The starting design is a nanobody that rests its three binding loops (CDRs) and part of its framework against strands and neighbouring loops of Immunity protein 10 from Streptomyces. Every structure and binding outcome here is computed rather than measured.

Target sequence: MSNAVNRPEWLVRVVAVQENVPDSCFIVGIAEDEYGEGRYLTLQSGLEEPGEQERRLGLDSYCVVNETGGVHYGGIESVALSADQISFRFTSEAVGALSLPDQEMTLDIAPGSDVQNLRDGLRRVLTYGNPDKFPAELHI

Starting nanobody: DVQLQASGGGSVQAGGSLRLSCVASQNIFFFGNFGWYRQVPGSQRERVALINPFVIPDAGSVEGRFTISRDNAKNSIYLQMNNLKPEDSAVYYCRAKMGRDYWGQGTQVTVSS

The predicted pose of the binder on its target:
Amino acid sequence: MSNAVNRPEWLVRVVAVQENVPDSCFIVGIAEDEYGEGRYLTLQSGLEEPGEQERRLGLDSYCVVNETGGVHYGGIESVALSADQISFRFTSEAVGALSLPDQEMTLDIAPGSDVQNLRDGLRRVLTYGNPDKFPAELHI
Amino acid sequence: DVQLQASGGGSVQAGGSLRLSCVASQNIFFFGNFGWYRQVPGSQRERVALINPFVIPDAGSVEGRFTISRDNAKNSIYLQMNNLKPEDSAVYYCRAKMGRDYWGQGTQVTVSS
């Protein structure tokens, strides 16, 4: 049952999209505070295509990490992004791994956020590696 | 189960530089929130510098004089402190937040005028 009470779960106040060459990863992050003390969601990928061992181990997609210390490869079924809101639908496995309250998550995005950079980052990170783990629907 | 060991503190004259190091005892599996904090007796710990995906590296920098960096091959983070002032004297702590908080034991920095 979706939450019908007033506000989305939390407000995105920080958007980060970065290549981290020393760590060989690409990162898209959204967070409720710039210090990472609250809630956040990061999507990470490699900078190069997954190798054979990664494919065999199921480590061949974007990886979702949140403030609970949860980690899950893949697990996003859909993403919708507008100028002021982002919505996700997660698999039930991802909900368990990330300790989410619901398969659906809708967040308002604070005015002045770099939404275009977020859009570009999401397109890149969510289509990294194994196509079976790409979201079935991307409305970004 | 993650242990953090801070080192590199000491005494230095005003205007000098120090580099603090923080070594983690085990592999850090994913990119997390890492930072340096400082505390003088009778005060709360204050954030000095952070490294995480949400903040460009100059956040929490003390007037641009302190720079945080990371070396994943050594499971280490560093704090480069330049142009030190007596008011920078404090115990400096490293922190890793990865679901749970992990704190180093602290290293004393003393800046004499």
């Amino acid at each position: 049952m979706s939450n019908a009470v007033n506000r989305p779960e939390w407000l995105v106040r920080v958007v980060a999209v970065q290549e981290n060459v020393p760590d060989s990863c690409f990162i898209v992050g959204i967070a409720e505070d710039e210090y990472g003390e609250g809630r956040y969601l990061t999507l990470q990928s490699g900078l190069e295509e997954p190798g054979e061992q990664e494919r065999r181990l199921g480590l061949d997609s974007y990886c979702v990490v949140n403030e609970t210390g949860g980690v899950h490869y893949g697990g996003i079924e859909s993403v919708a992004l507008s100028a002021d809101q982002i919505s996700f639908r997660f698999t039930s496995e991802a909900v368990g791994a990330l300790s989410l309250p619901d398969q659906e998550m809708t967040l308002d995005i604070a005015p002045g956020s770099d939404v275009q950079n977020l859009r570009d980052g999401l397109r890149r990170v969510l289509t990294y590696g194994n196509p079976d783990k790409f979201p079935a629907e991307l409305h970004i | 189960d993650v242990q953090l060991q801070a080192s590199g503190g000491g005494s230095v004259q005003a205007g000098g530089s120090l580099r603090l190091s923080c070594v983690a005892s085990q592999n850090i599996f994913f990119f997390g929130n890492f930072g340096w904090y400082r505390q003088v007796p009778g005060s709360q710990r204050e954030r000095v510098a952070l490294i995480n995906p949400f903040v460009i590296p100059d956040a929490g920098s003390v007037e641009g004089r302190f720079t945080i960096s990371r070396d994943n091959a050594k499971n280490s983070i560093y704090l480069q402190m330049n142009n030190l002032k007596p008011e920078d004297s404090a115990v400096y702590y490293c922190r890793a937040k990865m679901g749970r908080d992990y704190w180093g034991q602290g290293t004393q920095v003393t800046v004499s005028s």

Numbering is sequential along each chain and follows no antibody scheme. In CDR2, binder F54 lies across target G29, A31, G36, Y40 and T42, while in CDR1, binder F31 meets target Q44. Salt bridges join binder R95 in CDR3 to target E37, and framework R70 to target D23.

The first design combines N33->S in CDR1 with P53->I in CDR2, and the predicted verdict is a gain. Binder N33 hydrogen-bonds to the backbone of target G36, whereas serine rests against target Y35. Binder position 53 leaves target Q18 and T42 for E34, Y35 and Y40, pairing backbones with E34, perhaps through the amide hydrogen that proline lacks. The pose shifts, bringing binder N52 to target E34 and Y35. The replacements share the credit, and this design becomes the current lead.

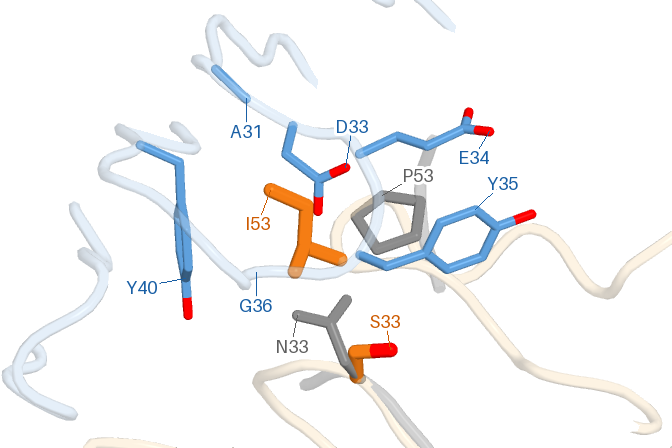
P53->I and N33->S near target E34, Y35 and Y40, with the old binder laid onto the new pose, old side chains gray, new ones orange and target residues blue. In every panel, a dashed line is a polar contact in that particular model; a bond that most other predictions lack is treated as absent in the text.

F54->Y with K97->N in CDR3 is predicted to make a far looser binder than the current lead. In the lead, binder F54 covers target V14, A16, G29, E34 and T42, and binder K97 lies along target G36 and E37. The variant has no reliable modelled placement, so either the added hydroxyl or the lost charge could be responsible.

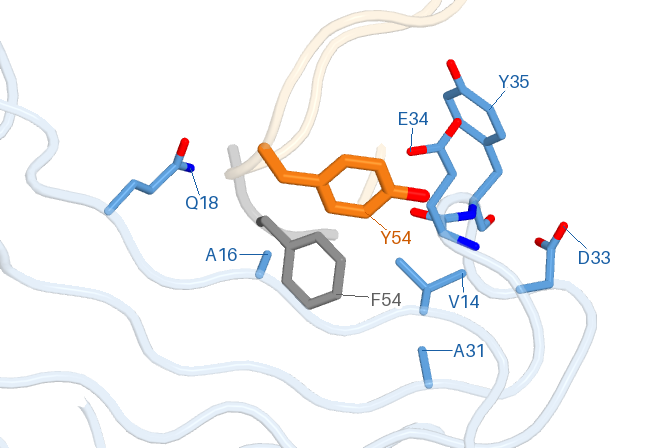
F54->Y laid onto the lead's pose, near target V14, A16 and Q18.

After K97->E and G99->K, both in CDR3, predicted binding deteriorates sharply. The lead's G99 shares a backbone hydrogen bond with target E67. No dependable pose emerges, but glutamate could be repelled by target E37, and lysine may not fit where glycine does.

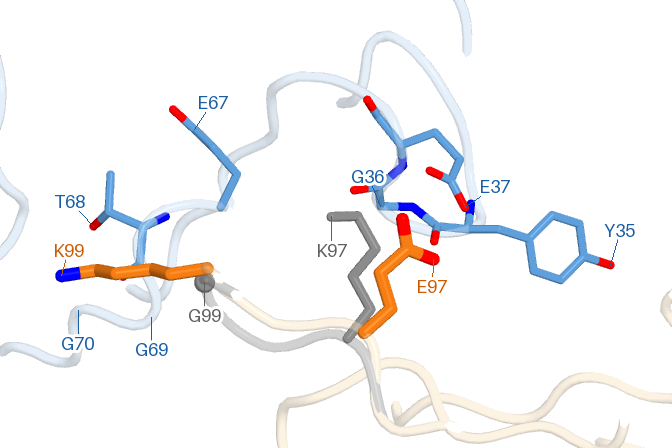
G99->K and K97->E laid onto the lead's pose, near target E37 and E67.

For S33->R with F54->Y, the computed verdict is a large loss. A long cation replaces the small serine beside target Y35, while the ring over target V14 and A16 gains a polar tip. Crowding is plausible, though the new contacts are uncertain.

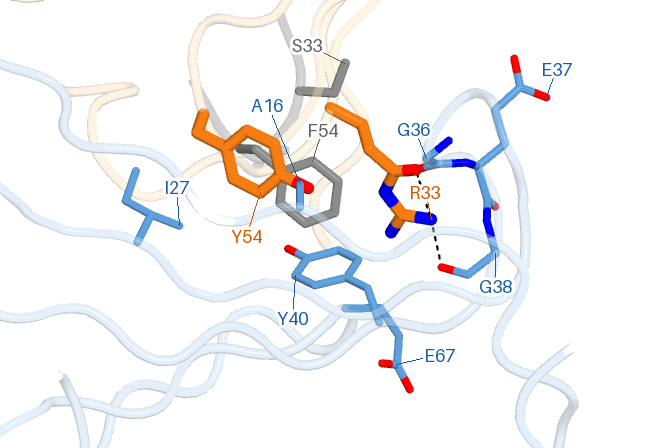
F54->Y and S33->R, with target A16, I27, E37 and Y40.

F31->Q with F54->G is expected to loosen binding greatly. The lead's F31 touches target Q44, V65 and V71, so this design strips aromatic rings from two largely nonpolar patches. That may be why it finds no convincing pose.

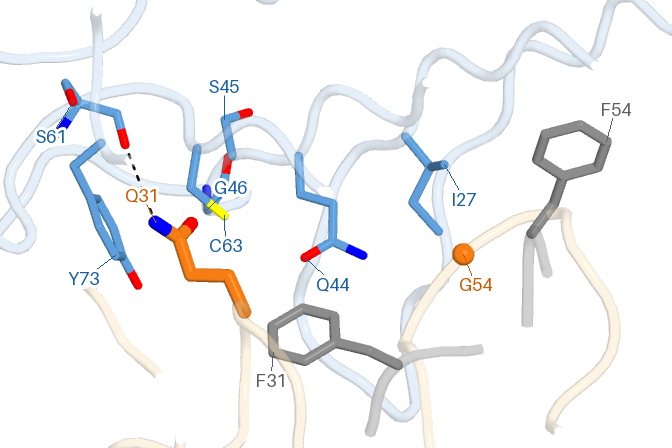
F54->G and F31->Q, with target I27, Q44 and C63.

With N52->G and F54->I in CDR2, modelled binding falls steeply. Glycine cannot keep the side-chain contacts of binder N52 with target E34 and Y35, and isoleucine lacks phenylalanine's flat face. The placement is unresolved, and the two effects cannot be separated.

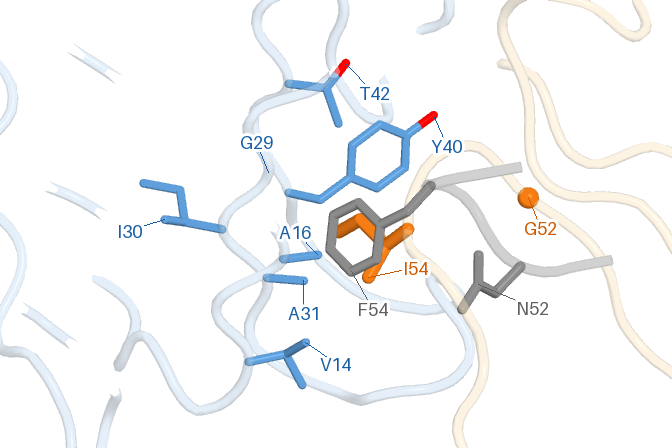
F54->I and N52->G, with target V14, A16, G29 and Y40.

Pairing F54->E with K97->H brings a large predicted loss. Glutamate would put a charge on the nonpolar patch around target V14 and A16, while histidine would offer little positive charge to target E37. No trustworthy pose is available to test either idea.

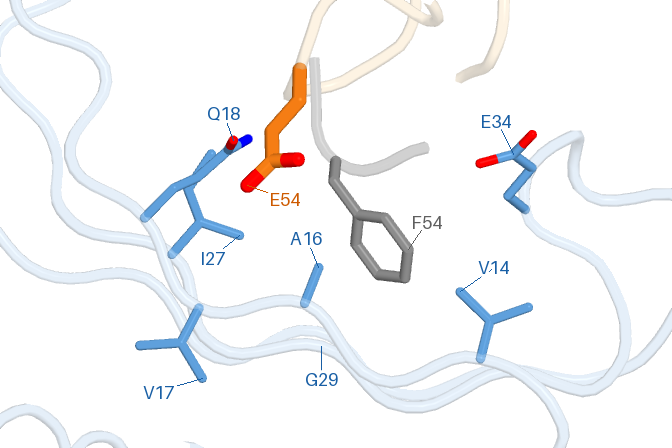
F54->E laid onto the lead's pose, near target V14, A16 and G29.

F31->Y with K97->L likely makes a much looser binder in the model, again without a settled pose. The ring facing target V65 and V71 gains a hydroxyl, and the lysine beside target E37 gives way to a hydrocarbon. This design alone cannot say which matters.

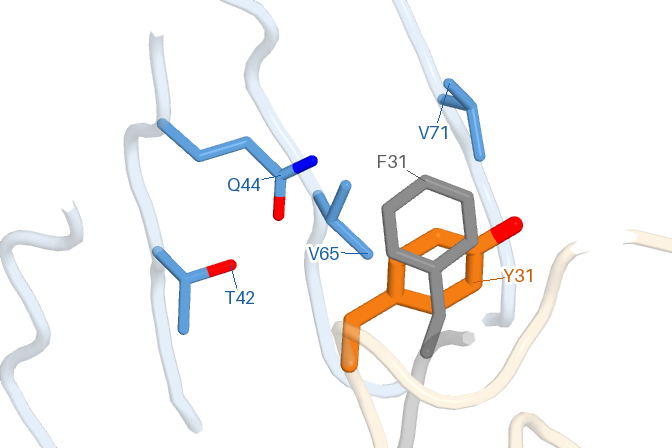
F31->Y, with target Q44, V65 and V71.

After G99->A alone, predicted binding deteriorates severely. One added methyl group, where the lead's backbone meets target E67, is enough to leave the docking uncertain. The loop probably needs glycine's small size or its freedom of backbone angles.

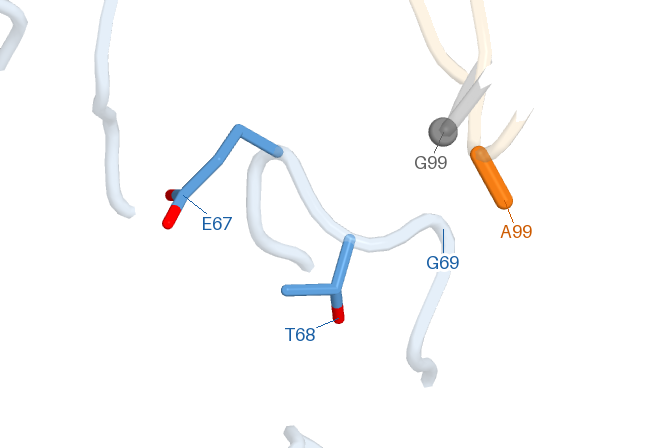
G99->A laid onto the lead's pose, near target E67, T68 and G69.

For F31->T alone, the computed verdict is a heavy loss. The complex is poorly defined, but short, polar threonine presumably cannot span target Q44, V65 and V71 as a ring does.

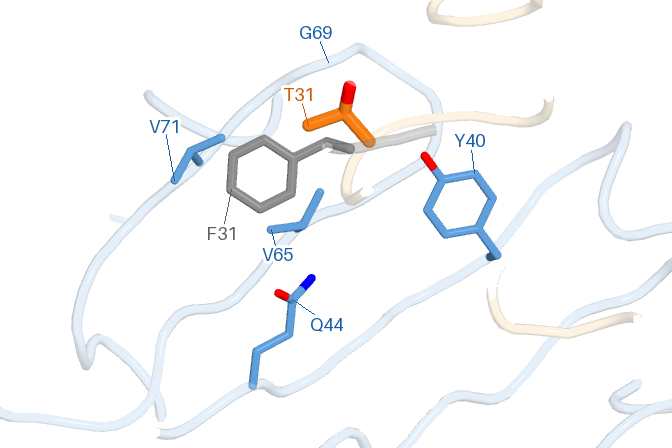
F31->T, with target Q44, V65 and V71.

F30->I with F31->Y, both in CDR1, is predicted to make a far tighter binder. Binder F30 only grazes target Q44, and isoleucine makes no lasting contact. Tyrosine keeps phenylalanine's partners, target Q44, V65 and V71, while the hydrogen bond from binder G99 to target E67 disappears. These contacts do not explain the gain. Both replacements enter the current lead, and the tolerance of tyrosine here casts suspicion on K97->L in the earlier pairing.

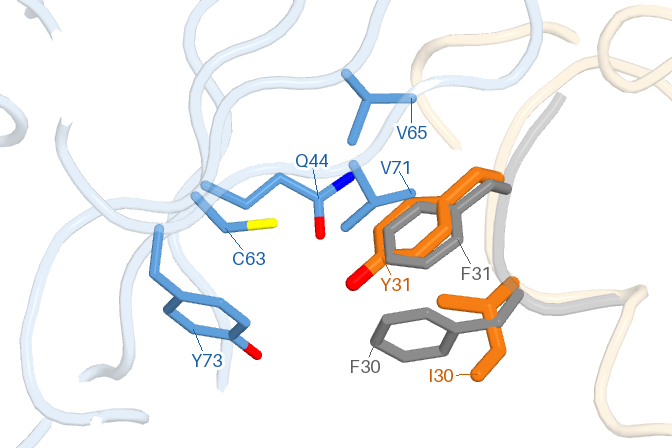
F31->Y and F30->I, with target Q44, V65 and V71.

After M98->F in CDR3, predicted binding improves. Methionine touches target G69, whereas phenylalanine also reaches target V65 and V71, the valines that binder Y31 contacts. The broad, rigid ring probably covers this hydrophobic patch more fully. This design becomes the current lead.

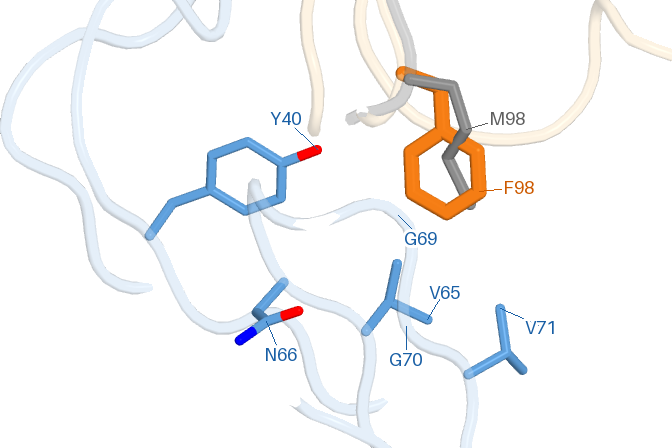
M98->F, with target V65, G69 and V71.

The design carrying F54->R and G99->N registers a large predicted loss and cannot be placed with confidence. Arginine would bring charge to target V14 and A16. Binder G99 now only brushes target E67, T68 and G69, yet asparagine may disturb the loop as alanine seems to.

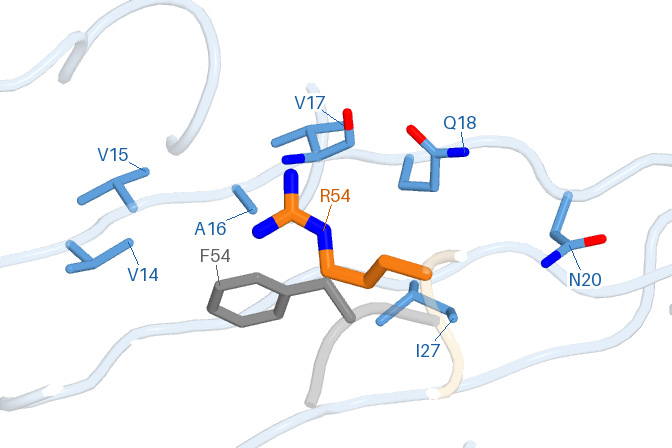
F54->R laid onto the lead's pose, near target V14, A16 and Q18.

G32->H in CDR1 with G99->L is expected to give a far looser binder. The lead's G32 scarcely meets target Y40, so neither glycine has much contact to lose. Bulky side chains may instead distort the loops, although no firm pose shows this.

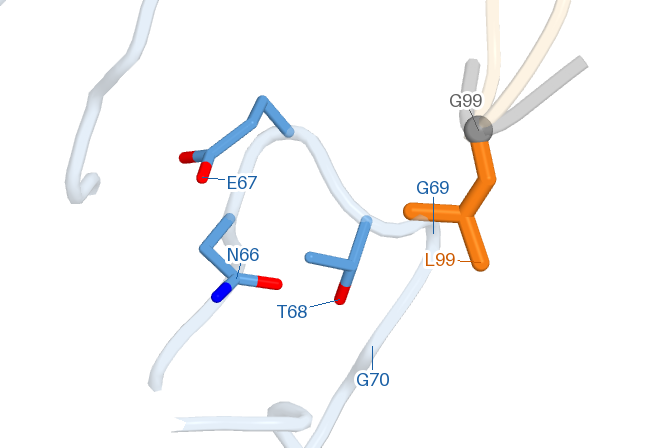
G99->L laid onto the lead's pose, near target E67, T68 and G69.

After F54->I and V55->L in CDR2, modelled binding deteriorates markedly. Isoleucine keeps target A16 and G29 but gives up V14, E34 and T42. Binder position 55 moves from target I27 to V14, E34 and Y35. Meanwhile binder N52 loses target E34, and binder S33 loses target Y35. The loop appears to rearrange, and leucine's new contacts do not seem to compensate.

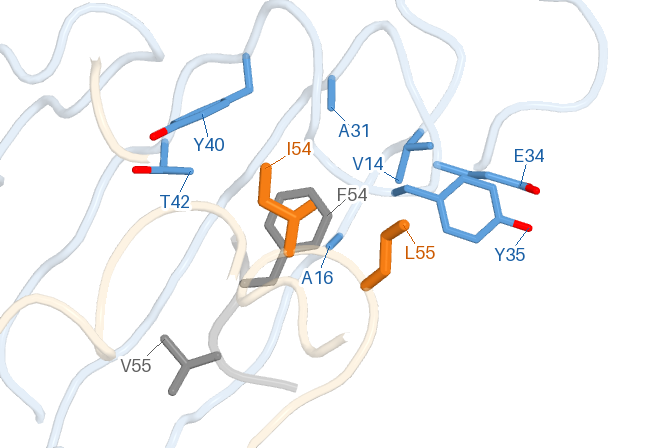
F54->I and V55->L, with target V14, A16, E34 and Y35.

For Y31->L with I53->L, the predicted verdict is a large loss, with no clear pose. In the lead, binder Y31 covers target Q44, V65 and V71, and binder I53 fits against target E34, Y35 and Y40. Leucine is hydrophobic too, which suggests that shape matters at one or both sites.

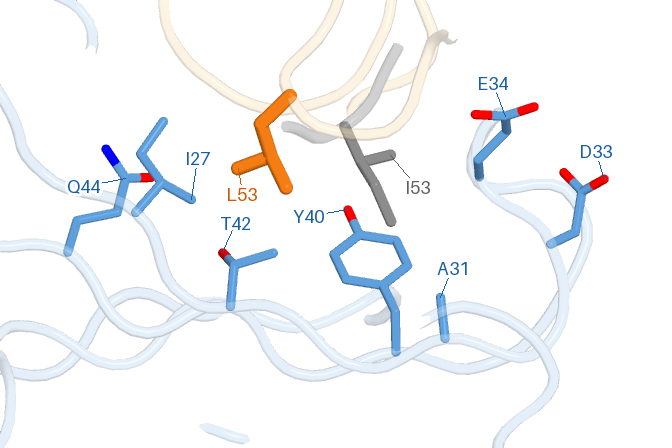
I53->L laid onto the lead's pose, near target E34, Y40 and T42.

I56->T in CDR2 with R95->F in CDR3 is predicted to bind far more loosely than the current lead. Binder I56 leans on target Q18, and threonine offers less nonpolar surface. Phenylalanine cannot keep arginine's salt bridge to target E37. Either could matter, and the variant's placement remains doubtful.

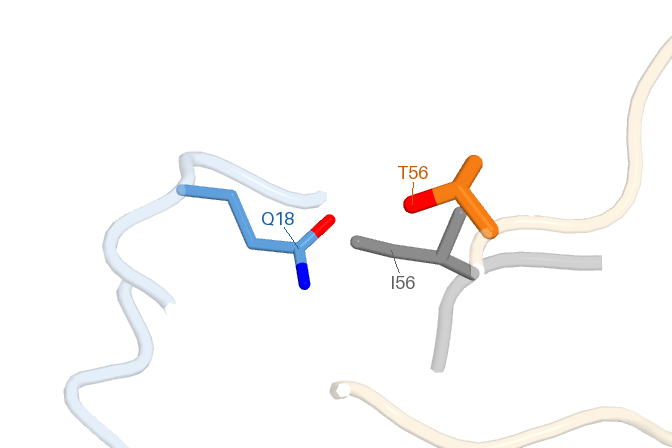
I56->T, with target Q18.

The best design overall is the lead completed by M98->F, which also carries F30->I, F31->Y, N33->S and P53->I. Its interface is modelled with confidence, and its predicted binding is far better than the starting design's.

Final sequence: DVQLQASGGGSVQAGGSLRLSCVASQNIFIYGSFGWYRQVPGSQRERVALINIFVIPDAGSVEGRFTISRDNAKNSIYLQMNNLKPEDSAVYYCRAKFGRDYWGQGTQVTVSS

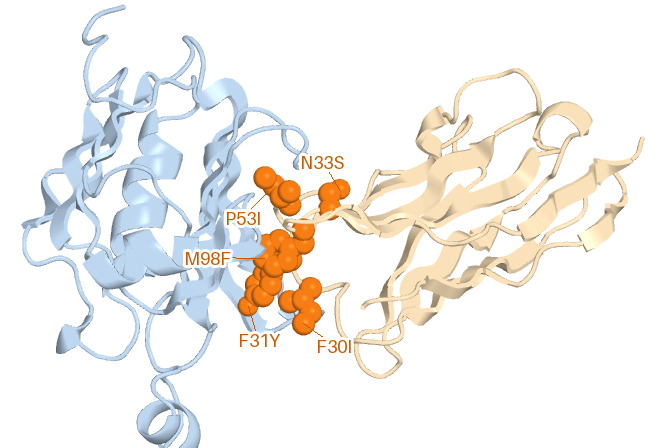
The whole final complex, with the target pale blue, the binder pale orange and side chains that differ from the start as orange spheres.

The predictions favor a binder that lays aromatic rings on two patches of the target's strands. Binder Y31 and F98 share target V65 and V71, while binder F54 covers target V14, A16, G29 and T42. The target loop bearing E34 and Y35 is best met by a small serine at binder position 33, a hydrogen-bonding asparagine at 52 and a branched isoleucine at 53. The favored designs also keep positive side chains near the target's acids, with binder R95 and K97 beside target E37 and binder R70 at target D23.

The predictions argue against giving binder G99 a side chain or trading the ring at position 31 for a small polar group, since alanine and threonine, respectively, each fare badly alone. They also discourage replacing binder F54 or K97, although those replacements are only ever tested alongside another.